User: Which surface of the target does this minibinder cover? The target is a bacterial WXG100 family type VII secretion target.

Target: MATRVERGGIEECVKKINSAIEQLTSAATEINSSMDELPNYWEGAAYDNARSTYEEEYQTLLTTTVPEAVGNFRDYINQCMEKIIEIDEQLAGN

Starting binder: LEEEKKDLREDIKAFIEFLEAIIKAYKRLKEFIKLLKKDASKGSSIPDEARPLLPPFDDSYDKLIDAVEDIISTLEFLLEYLKKI

Predicted starting complex, target first:
């Protein structure tokens, strides 16, 4: 496994992950804003049930759990690759 | 070195499984929004006081569905990329 080629692939993976986080955050904001606007126009038990379902199952997942998990994984991959490259260079005598 | 490369690949595999579960959850959210839109379109299960608000909200349902589809597509793209590593 060529370490230089692997480094380029991981750097591109990090870029794609960062782009994904931006897209996820933007979409989550749009979804939250739309769900927050419903009480201005819609009231009653049907709305309360729909809002509760959204809050219980999806809101935290959209805004927090997924963006944080993806970002933490990005940081982890960077750290692992840097360690692998460092060890590989030491073994090759660089 | 080989052990650390193996550990990384195993951790990537575990994250792929996590992403697959998240994609399923967002697909369920998309179906939930489609059901809300369908109910609003029928009007028979919606209180009379809420009906005047539904037509302006139809575009909002489509935007919600599009936003969830964007999330799913983004995660599926990331998933396919991670499988190549």
């Amino acid at each position: 496994m060529a370490t230089r080629v692997e480094r380029g692939g991981i750097e591109e993976c990090v870029k794609k992950i960062n782009s994904a986080i931006e897209q996820l955050t933007s979409a989550a904001t749009e979804i939250n804003s739309s769900m927050d606007e419903l009480p201005n126009y819609w009231e009653g038990a049907a709305y309360d049930n729909a809002r509760s379902t959204y809050e219980e199952e999806y809101q935290t997942l959209l805004t927090t759990t997924v963006p944080e998990a993806v970002g933490n994984f990005r940081d982890y991959i960077n750290q692992c690759m840097e360690k692998i490259i460092e060890i590989d260079e030491q073994l090759a005598g660089n | 070195l080989e052990e650390e490369k193996k550990d990384l690949r195993e951790d990537i595999k575990a994250f792929i499984e996590f992403l697959e579960a998240i994609i399923k959850a967002y697909k369920r959210l998309k179906e939930f929004i489609k059901l809300l839109k369908k109910d609003a379109s029928k009007g028979s299960s919606i209180p009379d006081e809420a009906r005047p608000l539904l037509p302006p909200f139809d575009d909002s349902y489509d935007k919600l569905i599009d936003a969830v589809e964007d999330i799913i597509s983004t995660l599926e793209f990331l998933l396919e990329y991670l499988k190549k590593i």

Model: It covers a long, mostly hydrophobic face of the target's helices, chiefly with its own helices 1 and 3. Every structure, gain, loss and neutral result here is computed rather than measured.

User: In the binder's helix 3, Thr74 touches target Ala20 and hydrogen-bonds to Gln23. Could serine in place of Thr74 give a tighter hold?

Model: No, the predicted hold is looser, and no reliable pose emerges. Serine keeps the hydroxyl, so threonine's methyl group may matter for packing. Thr74 stays.

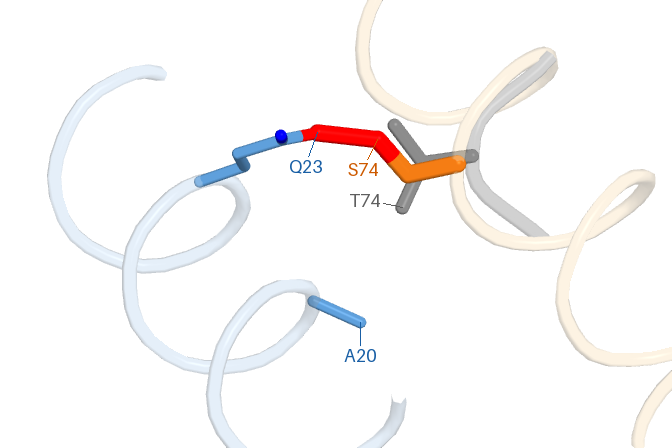
Serine in place of Thr74 near target Ala20 and Gln23, with the old side chain gray, the new orange and target residues blue. Throughout, dashed lines are the polar contacts of just the one model drawn; the description keeps to bonds found in a majority of the models.

User: Val68, in helix 3, grazes target Ile31. Say whether alanine in place of Val68 raises binding.

Model: It does, by a large predicted margin. Ala68 only brushes target Leu24, but the binder repositions, bringing its Leu8 against target Tyr76 and Met81. A smaller side chain may let the helices settle better. The working design takes Ala68.

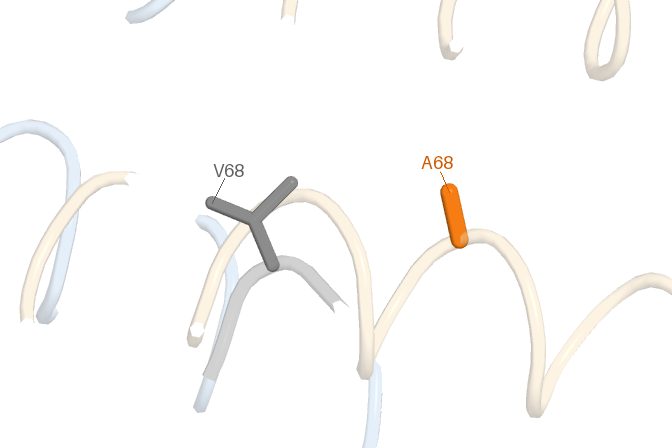
Alanine in place of Val68, with the old binder laid onto the new pose.

User: Ile33, in helix 1, has no lasting target contact. Would you expect phenylalanine in place of Ile33 to loosen the hold?

Model: Yes, the modelled hold loosens greatly. The ring reaches target Ile31 and Tyr54, but the binder moves and its Leu8 loses target Tyr76. The added bulk may pry it out of position.

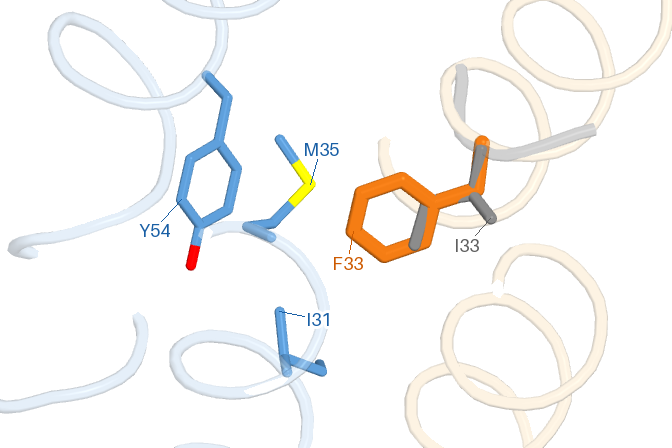
Phenylalanine in place of Ile33, near target Ile31, Met35 and Tyr54.

User: Binder Glu4 touches target Ile87, Lys5 target Ile84, and Ala67 target Ala20 and Leu24. Could proline in place of Glu4, arginine in place of Lys5 and phenylalanine in place of Ala67 tighten the hold?

Model: No, a far looser hold is predicted, without a dependable pose. Proline may disturb helix 1, or phenylalanine may crowd the interface.

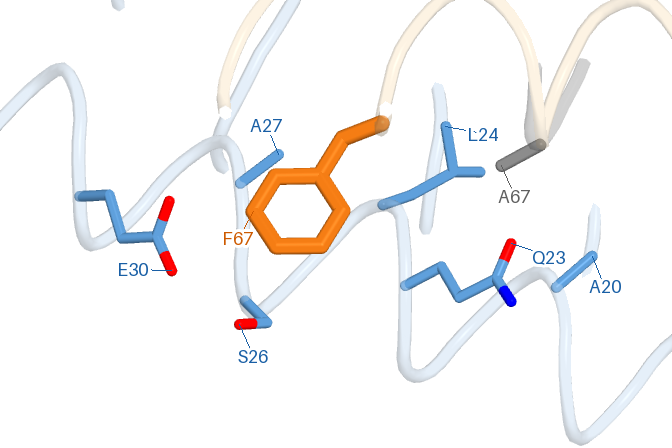
Phenylalanine in place of Ala67, near target Ala20, Gln23, Leu24 and Ala27.

User: Binder Leu8 rests on target Tyr76, Cys80 and Met81, and Ile22 on target Leu61 and Val66, while loop residue Ser45 skims the area around target Trp42. Say whether histidine in place of Leu8, threonine in place of Ile22 and valine in place of Ser45 raise binding.

Model: They don't; predicted binding falls sharply. In a shifted pose, His8 hydrogen-bonds to target Gln90, Thr22 disengages, and Val45 meets target Met35 and Tyr58. Making two hydrophobic contacts polar plausibly contributes.

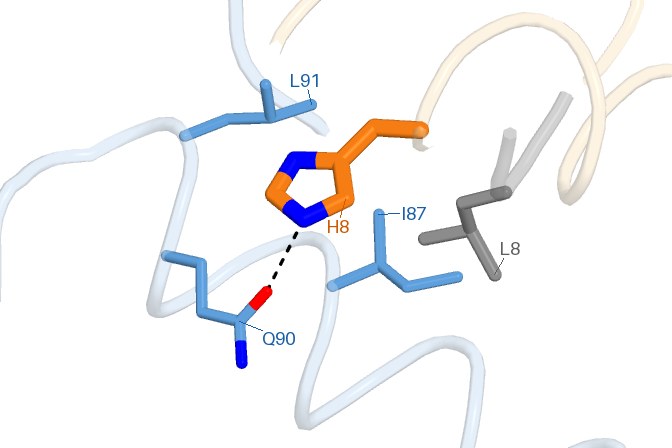
Histidine in place of Leu8, near target Ile87, Gln90 and Leu91.

User: Binder Phe15 covers target Ala69, Val70 and Phe73, Leu54 grazes target Leu38, and Leu82 meets target Met81. Would you expect isoleucine in place of Phe15, methionine in place of Leu54 and phenylalanine in place of Leu82 to loosen the hold?

Model: Yes, it is predicted to loosen greatly, leaving the placement uncertain. Losing Phe15's broad ring is one possible cause.

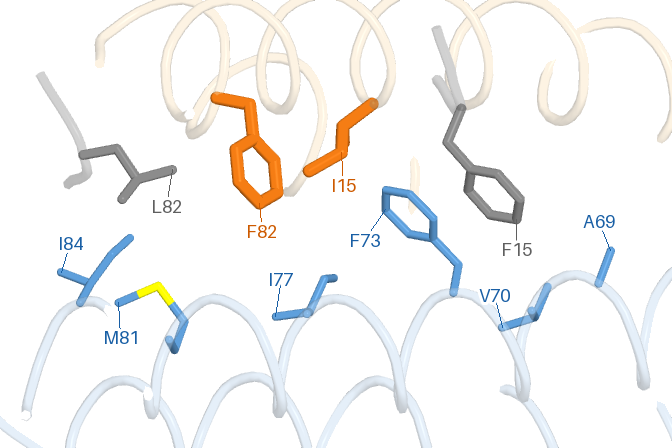
Isoleucine in place of Phe15 and phenylalanine in place of Leu82, near target Phe73 and Met81.

User: Binder Leu1 touches target Ile84 and Ile87, loop residue Gly43 has no regular partner, and Ile71 meets target Ala20 and Val70. Could alanine in place of Leu1, glutamate in place of Gly43 and tyrosine in place of Ile71 tighten the hold?

Model: Yes, a tighter hold is predicted. Tyr71 spans target Ile17, Ala20, Ile21 and Val70, and hydrogen-bonds to the target backbone at Val70 and Arg74. Glu43 meets target Trp42, and Ala1 retains target Ile87. Tyrosine bridging two helices is a plausible reason, though this trial doesn't isolate it. All three changes join the working design.

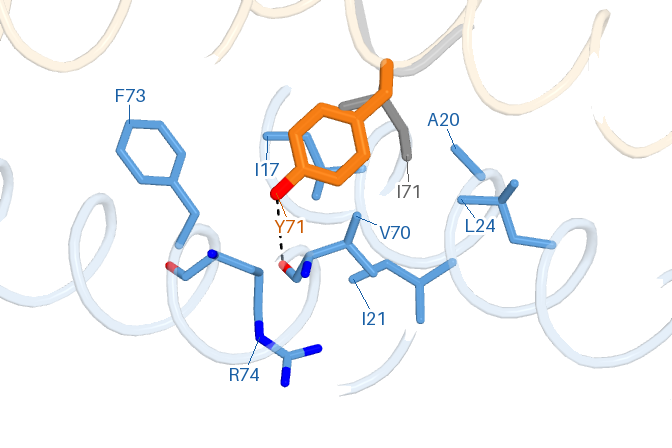
Tyrosine in place of Ile71, near target Ile17, Ala20, Ile21, Val70 and Arg74.

User: Binder Leu8 now lies against target Tyr76 and Cys80, Ala40 against target Trp42, and Ala67 against target Ala20, Gln23 and Leu24. Say whether aspartate in place of Leu8, valine in place of Ala40 and asparagine in place of Ala67 raise binding.

Model: They don't; computed binding drops steeply. The binder shifts, Asp8 forms a salt bridge with target Lys83, and Val40 and Asn67 make little contact. A charge probably suits leucine's hydrophobic site poorly, though any of the three could contribute.

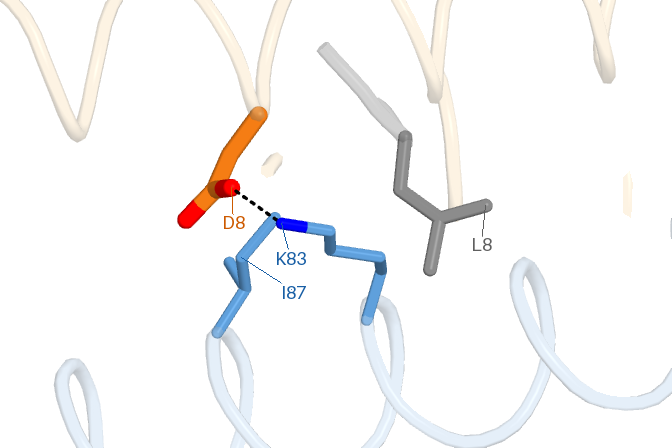
Aspartate in place of Leu8, near target Lys83 and Ile87.

User: Binder Leu36 touches target Met35 and Trp42, Phe77 target Cys13, and Tyr81 target Val5. Would you expect methionine in place of Leu36, tyrosine in place of Phe77 and serine in place of Tyr81 to loosen the hold?

Model: No, the predicted hold is essentially unchanged. Met36 adds target Leu38 and Ala50, Tyr77 keeps target Cys13, and Ser81 loses contact. Gains and losses may cancel. The working design stays as it is.

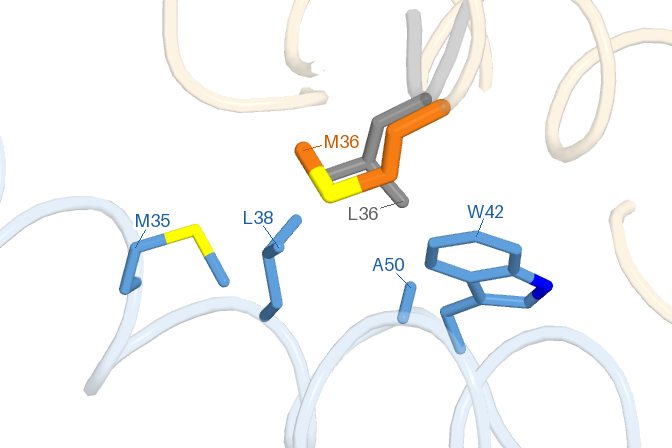
Methionine in place of Leu36, near target Met35, Leu38, Trp42 and Ala50.

User: In helix 1, Leu29 meets target Tyr58 and Leu62, and Leu36 target Met35 and Trp42. Could phenylalanine in place of each, plus isoleucine in place of Leu19, which grazes target Val70, tighten the hold?

Model: No, the modelled hold stays similar. Phe29 reaches target Ile31, Tyr54 and Tyr58, Phe36 meets target Leu38, Tyr47 and Ala50, and Ile19 remains peripheral. Binder Phe32 loses target Tyr54, so the rings seem to trade one set of hydrophobic contacts for another. None is kept.

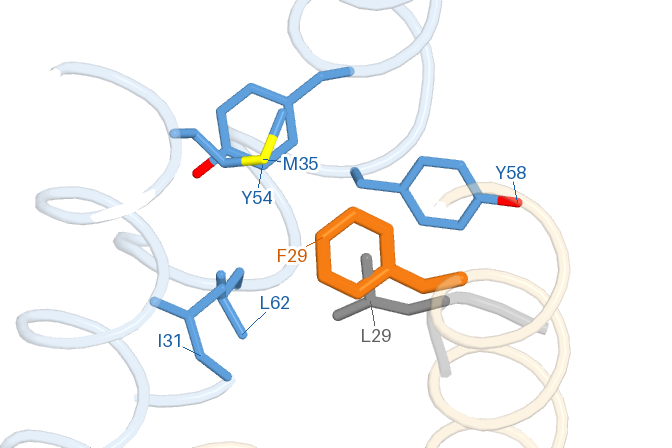
Phenylalanine in place of Leu29, near target Ile31, Tyr54 and Tyr58.

User: Binder Ala40 touches target Trp42, Ala68 brushes target Leu24, and Tyr71 bridges the target's helices. Say whether valine in place of Ala40, threonine in place of Ala68 and valine in place of Tyr71 raise binding.

Model: They don't; predicted binding is much lower, with no trustworthy pose. Valine lacks tyrosine's reach and hydroxyl, and threonine restores a branched side chain at position 68. Either could hurt, as could Val40.

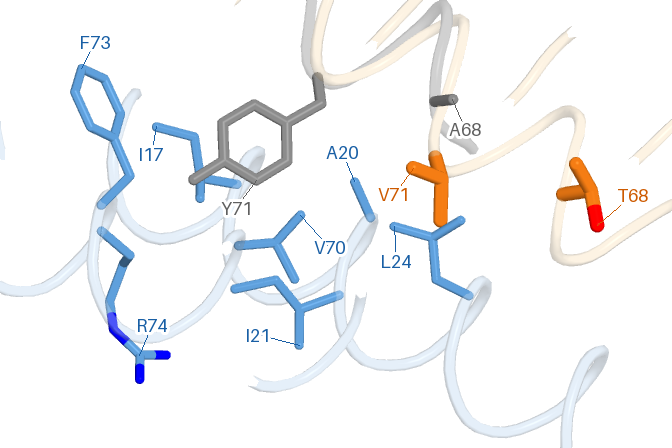
Valine in place of Tyr71 and threonine in place of Ala68, near target Ile17, Leu24 and Val70.

User: Arg28, in helix 1, leans on target Tyr58. Would you expect lysine in place of Arg28 to loosen the hold?

Model: No, the computed hold is about the same. Lysine keeps the charge but only skims target Tyr58, suggesting that this contact adds little. Arg28 stays.

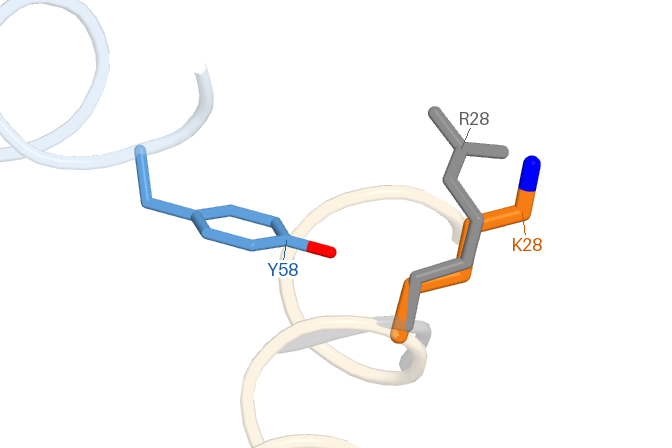
Lysine in place of Arg28, near target Tyr58.

User: Binder Leu64 nestles among target Leu24, Ala27, Ala28, Ile31 and Leu62. Phe15 covers target Ala69, Val70 and Phe73, and Ala68 brushes target Leu24. Could methionine in place of Phe15, lysine in place of Leu64 and serine in place of Ala68 tighten the hold?

Model: No, the predicted hold is far looser. In an altered pose, Lys64 forms a salt bridge with target Glu30, Met15 meets target Phe73 and Tyr76, and Ser68 touches target Leu24. An ion pair probably cannot replace leucine's hydrophobic packing, although the other changes may share the blame.

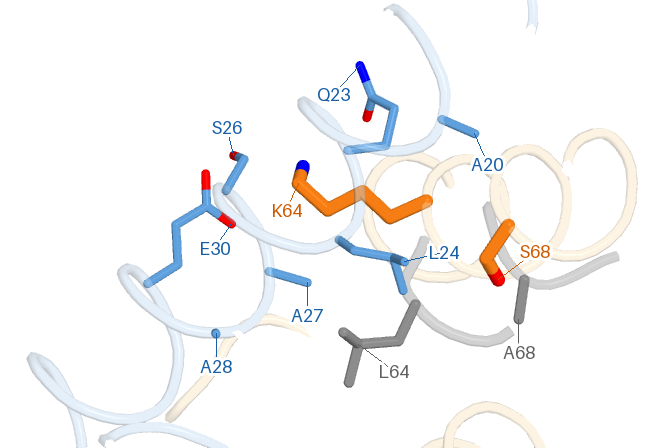
Lysine in place of Leu64 and serine in place of Ala68, near target Leu24, Ala27 and Glu30.

User: Ala67, in helix 3, faces target Ala20, Gln23 and Leu24. Say whether proline in place of Ala67 raises binding.

Model: It doesn't; predicted binding is flat. Proline keeps those partners, though binder Ser60 loses its hydrogen bond to target Glu30. Proline usually strains a helix, but its compact ring seems to fit here. Ala67 stays.

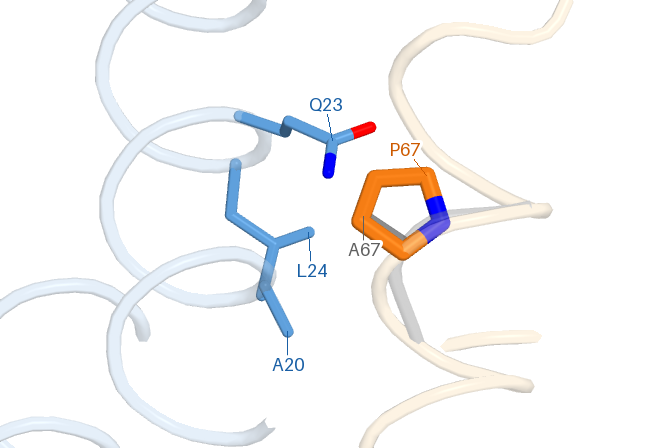
Proline in place of Ala67, near target Ala20, Gln23 and Leu24.

User: Binder Leu36 touches target Met35 and Trp42, Glu43 that same tryptophan, and Phe77 target Cys13. Would you expect lysine in place of Leu36, glutamine in place of Glu43 and tyrosine in place of Phe77 to loosen the hold?

Model: Yes, the modelled hold loosens sharply. The binder moves, with Lys36 on target Ala50, Tyr77 on target Lys16, and Gln43 disengaged. Lost packing around target Trp42 may be responsible.

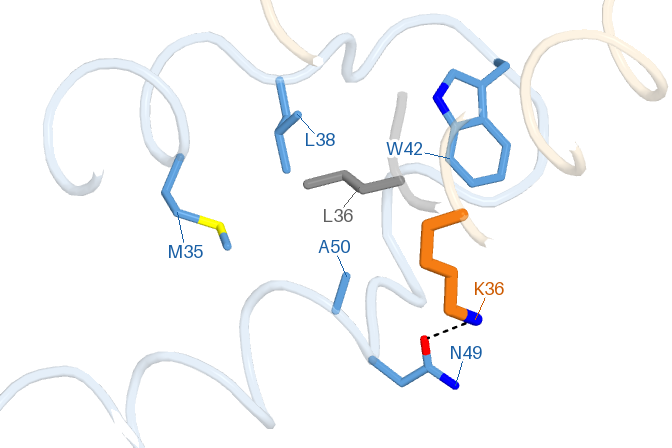
Lysine in place of Leu36, near target Met35, Trp42 and Ala50.

User: Could lysine in place of Phe15, the binder's ring over target Ala69, Val70 and Phe73, give a tighter hold?

Model: No, a much looser hold is predicted. Lys15 lies against target Tyr76 in a shifted pose, and binder Leu8 loses target Tyr76 and Cys80. A flexible, charged side chain is probably a poor cover for this nonpolar patch.

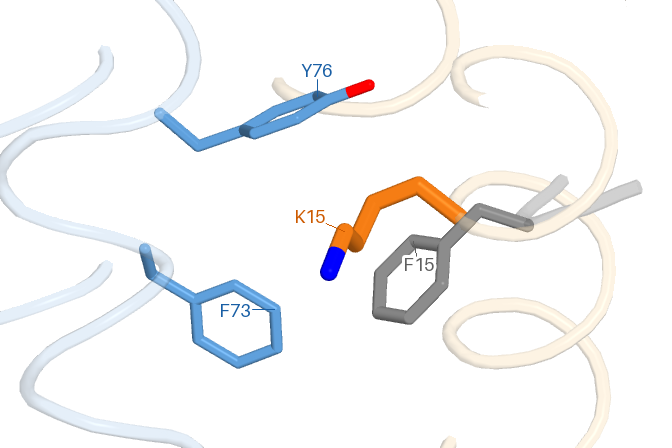
Lysine in place of Phe15, near target Phe73 and Tyr76.

User: Binder Lys5 touches target Ile84, Ala40 target Trp42, and Ala67 target Ala20, Gln23 and Leu24. Say whether arginine in place of Lys5, glutamine in place of Ala40 and methionine in place of Ala67 raise binding.

Model: They don't; computed binding falls a long way. The pose changes, Arg5 gains a salt bridge to target Asp88, Gln40 keeps target Trp42, and Met67 lands on target Glu30 and Ile31. Methionine may be too long for alanine's site, though it isn't tested alone.

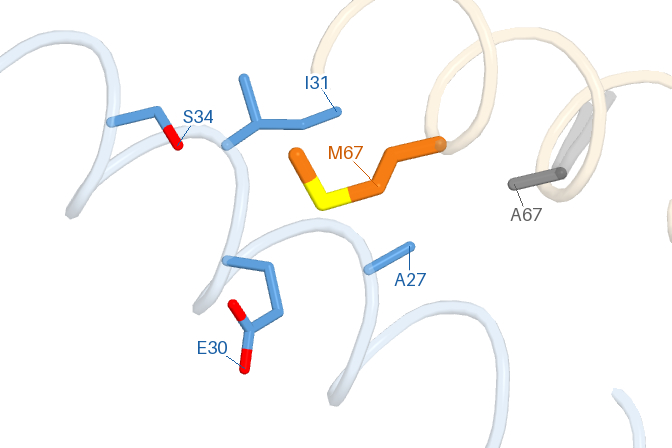
Methionine in place of Ala67, near target Glu30 and Ile31.

User: Binder Leu36 rests on target Met35 and Trp42. Would you expect lysine in place of Leu36, by itself, to loosen the hold?

Model: Yes, the predicted hold loosens greatly, and no clear pose emerges. Since methionine and phenylalanine are tolerated in combinations, the likely trouble is charge at a hydrophobic site.

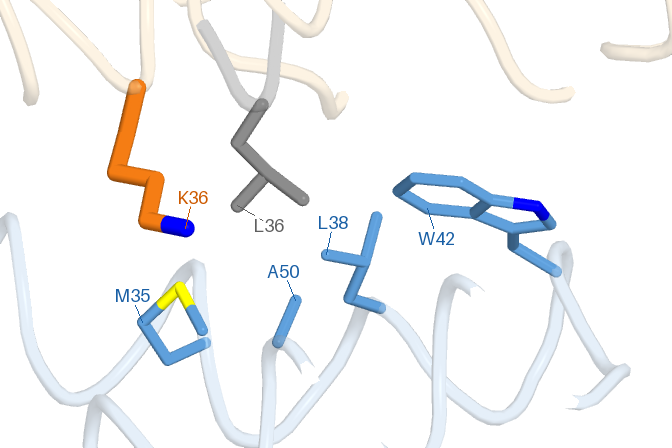
Lysine in place of Leu36, near target Met35, Leu38 and Trp42.

User: Leu53, in helix 2, touches target Tyr41, loop residue Phe57 meets target Ser34, and terminal Ile85 grazes target Ile84. Could glutamine in place of Leu53, glutamate in place of Phe57 and arginine in place of Ile85 tighten the hold?

Model: No, the expected hold is far looser. None of the new residues keeps a target partner, and binder Ile46 loses target Trp42. Polar replacements may unsettle the segment covering target Tyr41 and Trp42.

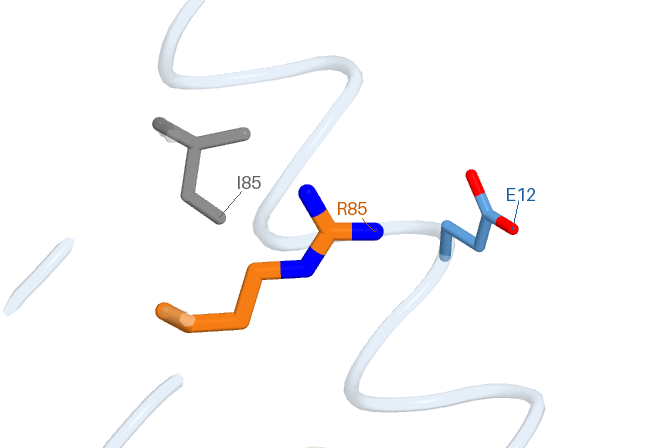
Arginine in place of Ile85, near target Glu12.

User: Which design comes out best?

Model: The working design with Ala1, Glu43, Ala68 and Tyr71, which is predicted to bind far better than the starting binder.

Its sequence: AEEEKKDLREDIKAFIEFLEAIIKAYKRLKEFIKLLKKDASKESSIPDEARPLLPPFDDSYDKLIDAAEDYISTLEFLLEYLKKI

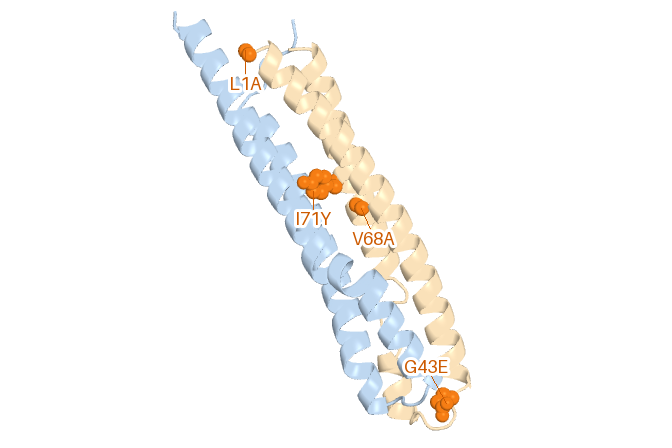
The final complex, with the target pale blue, the binder pale orange and the changed side chains as orange spheres.

User: What does this target want from a binder?

Model: The predictions favor hydrophobic coverage along its helices: phenylalanine at binder position 15 over target Ala69, Val70 and Phe73, and a nonpolar residue at 36 near target Met35 and Trp42. Lysine at either is very costly. Evidence from combined changes also favors leucine at 8 against target Tyr76 and Cys80, leucine at 64 around target Leu24 and Ile31, tyrosine at 71 reaching the target backbone, and hydrophobic residues at 53 and 57.

In helix 3, the predictions favor alanine over valine at 68, threonine over serine at 74, and probably a compact side chain at 67. They argue against phenylalanine at binder position 33 and against trading hydrophobic packing for salt bridges.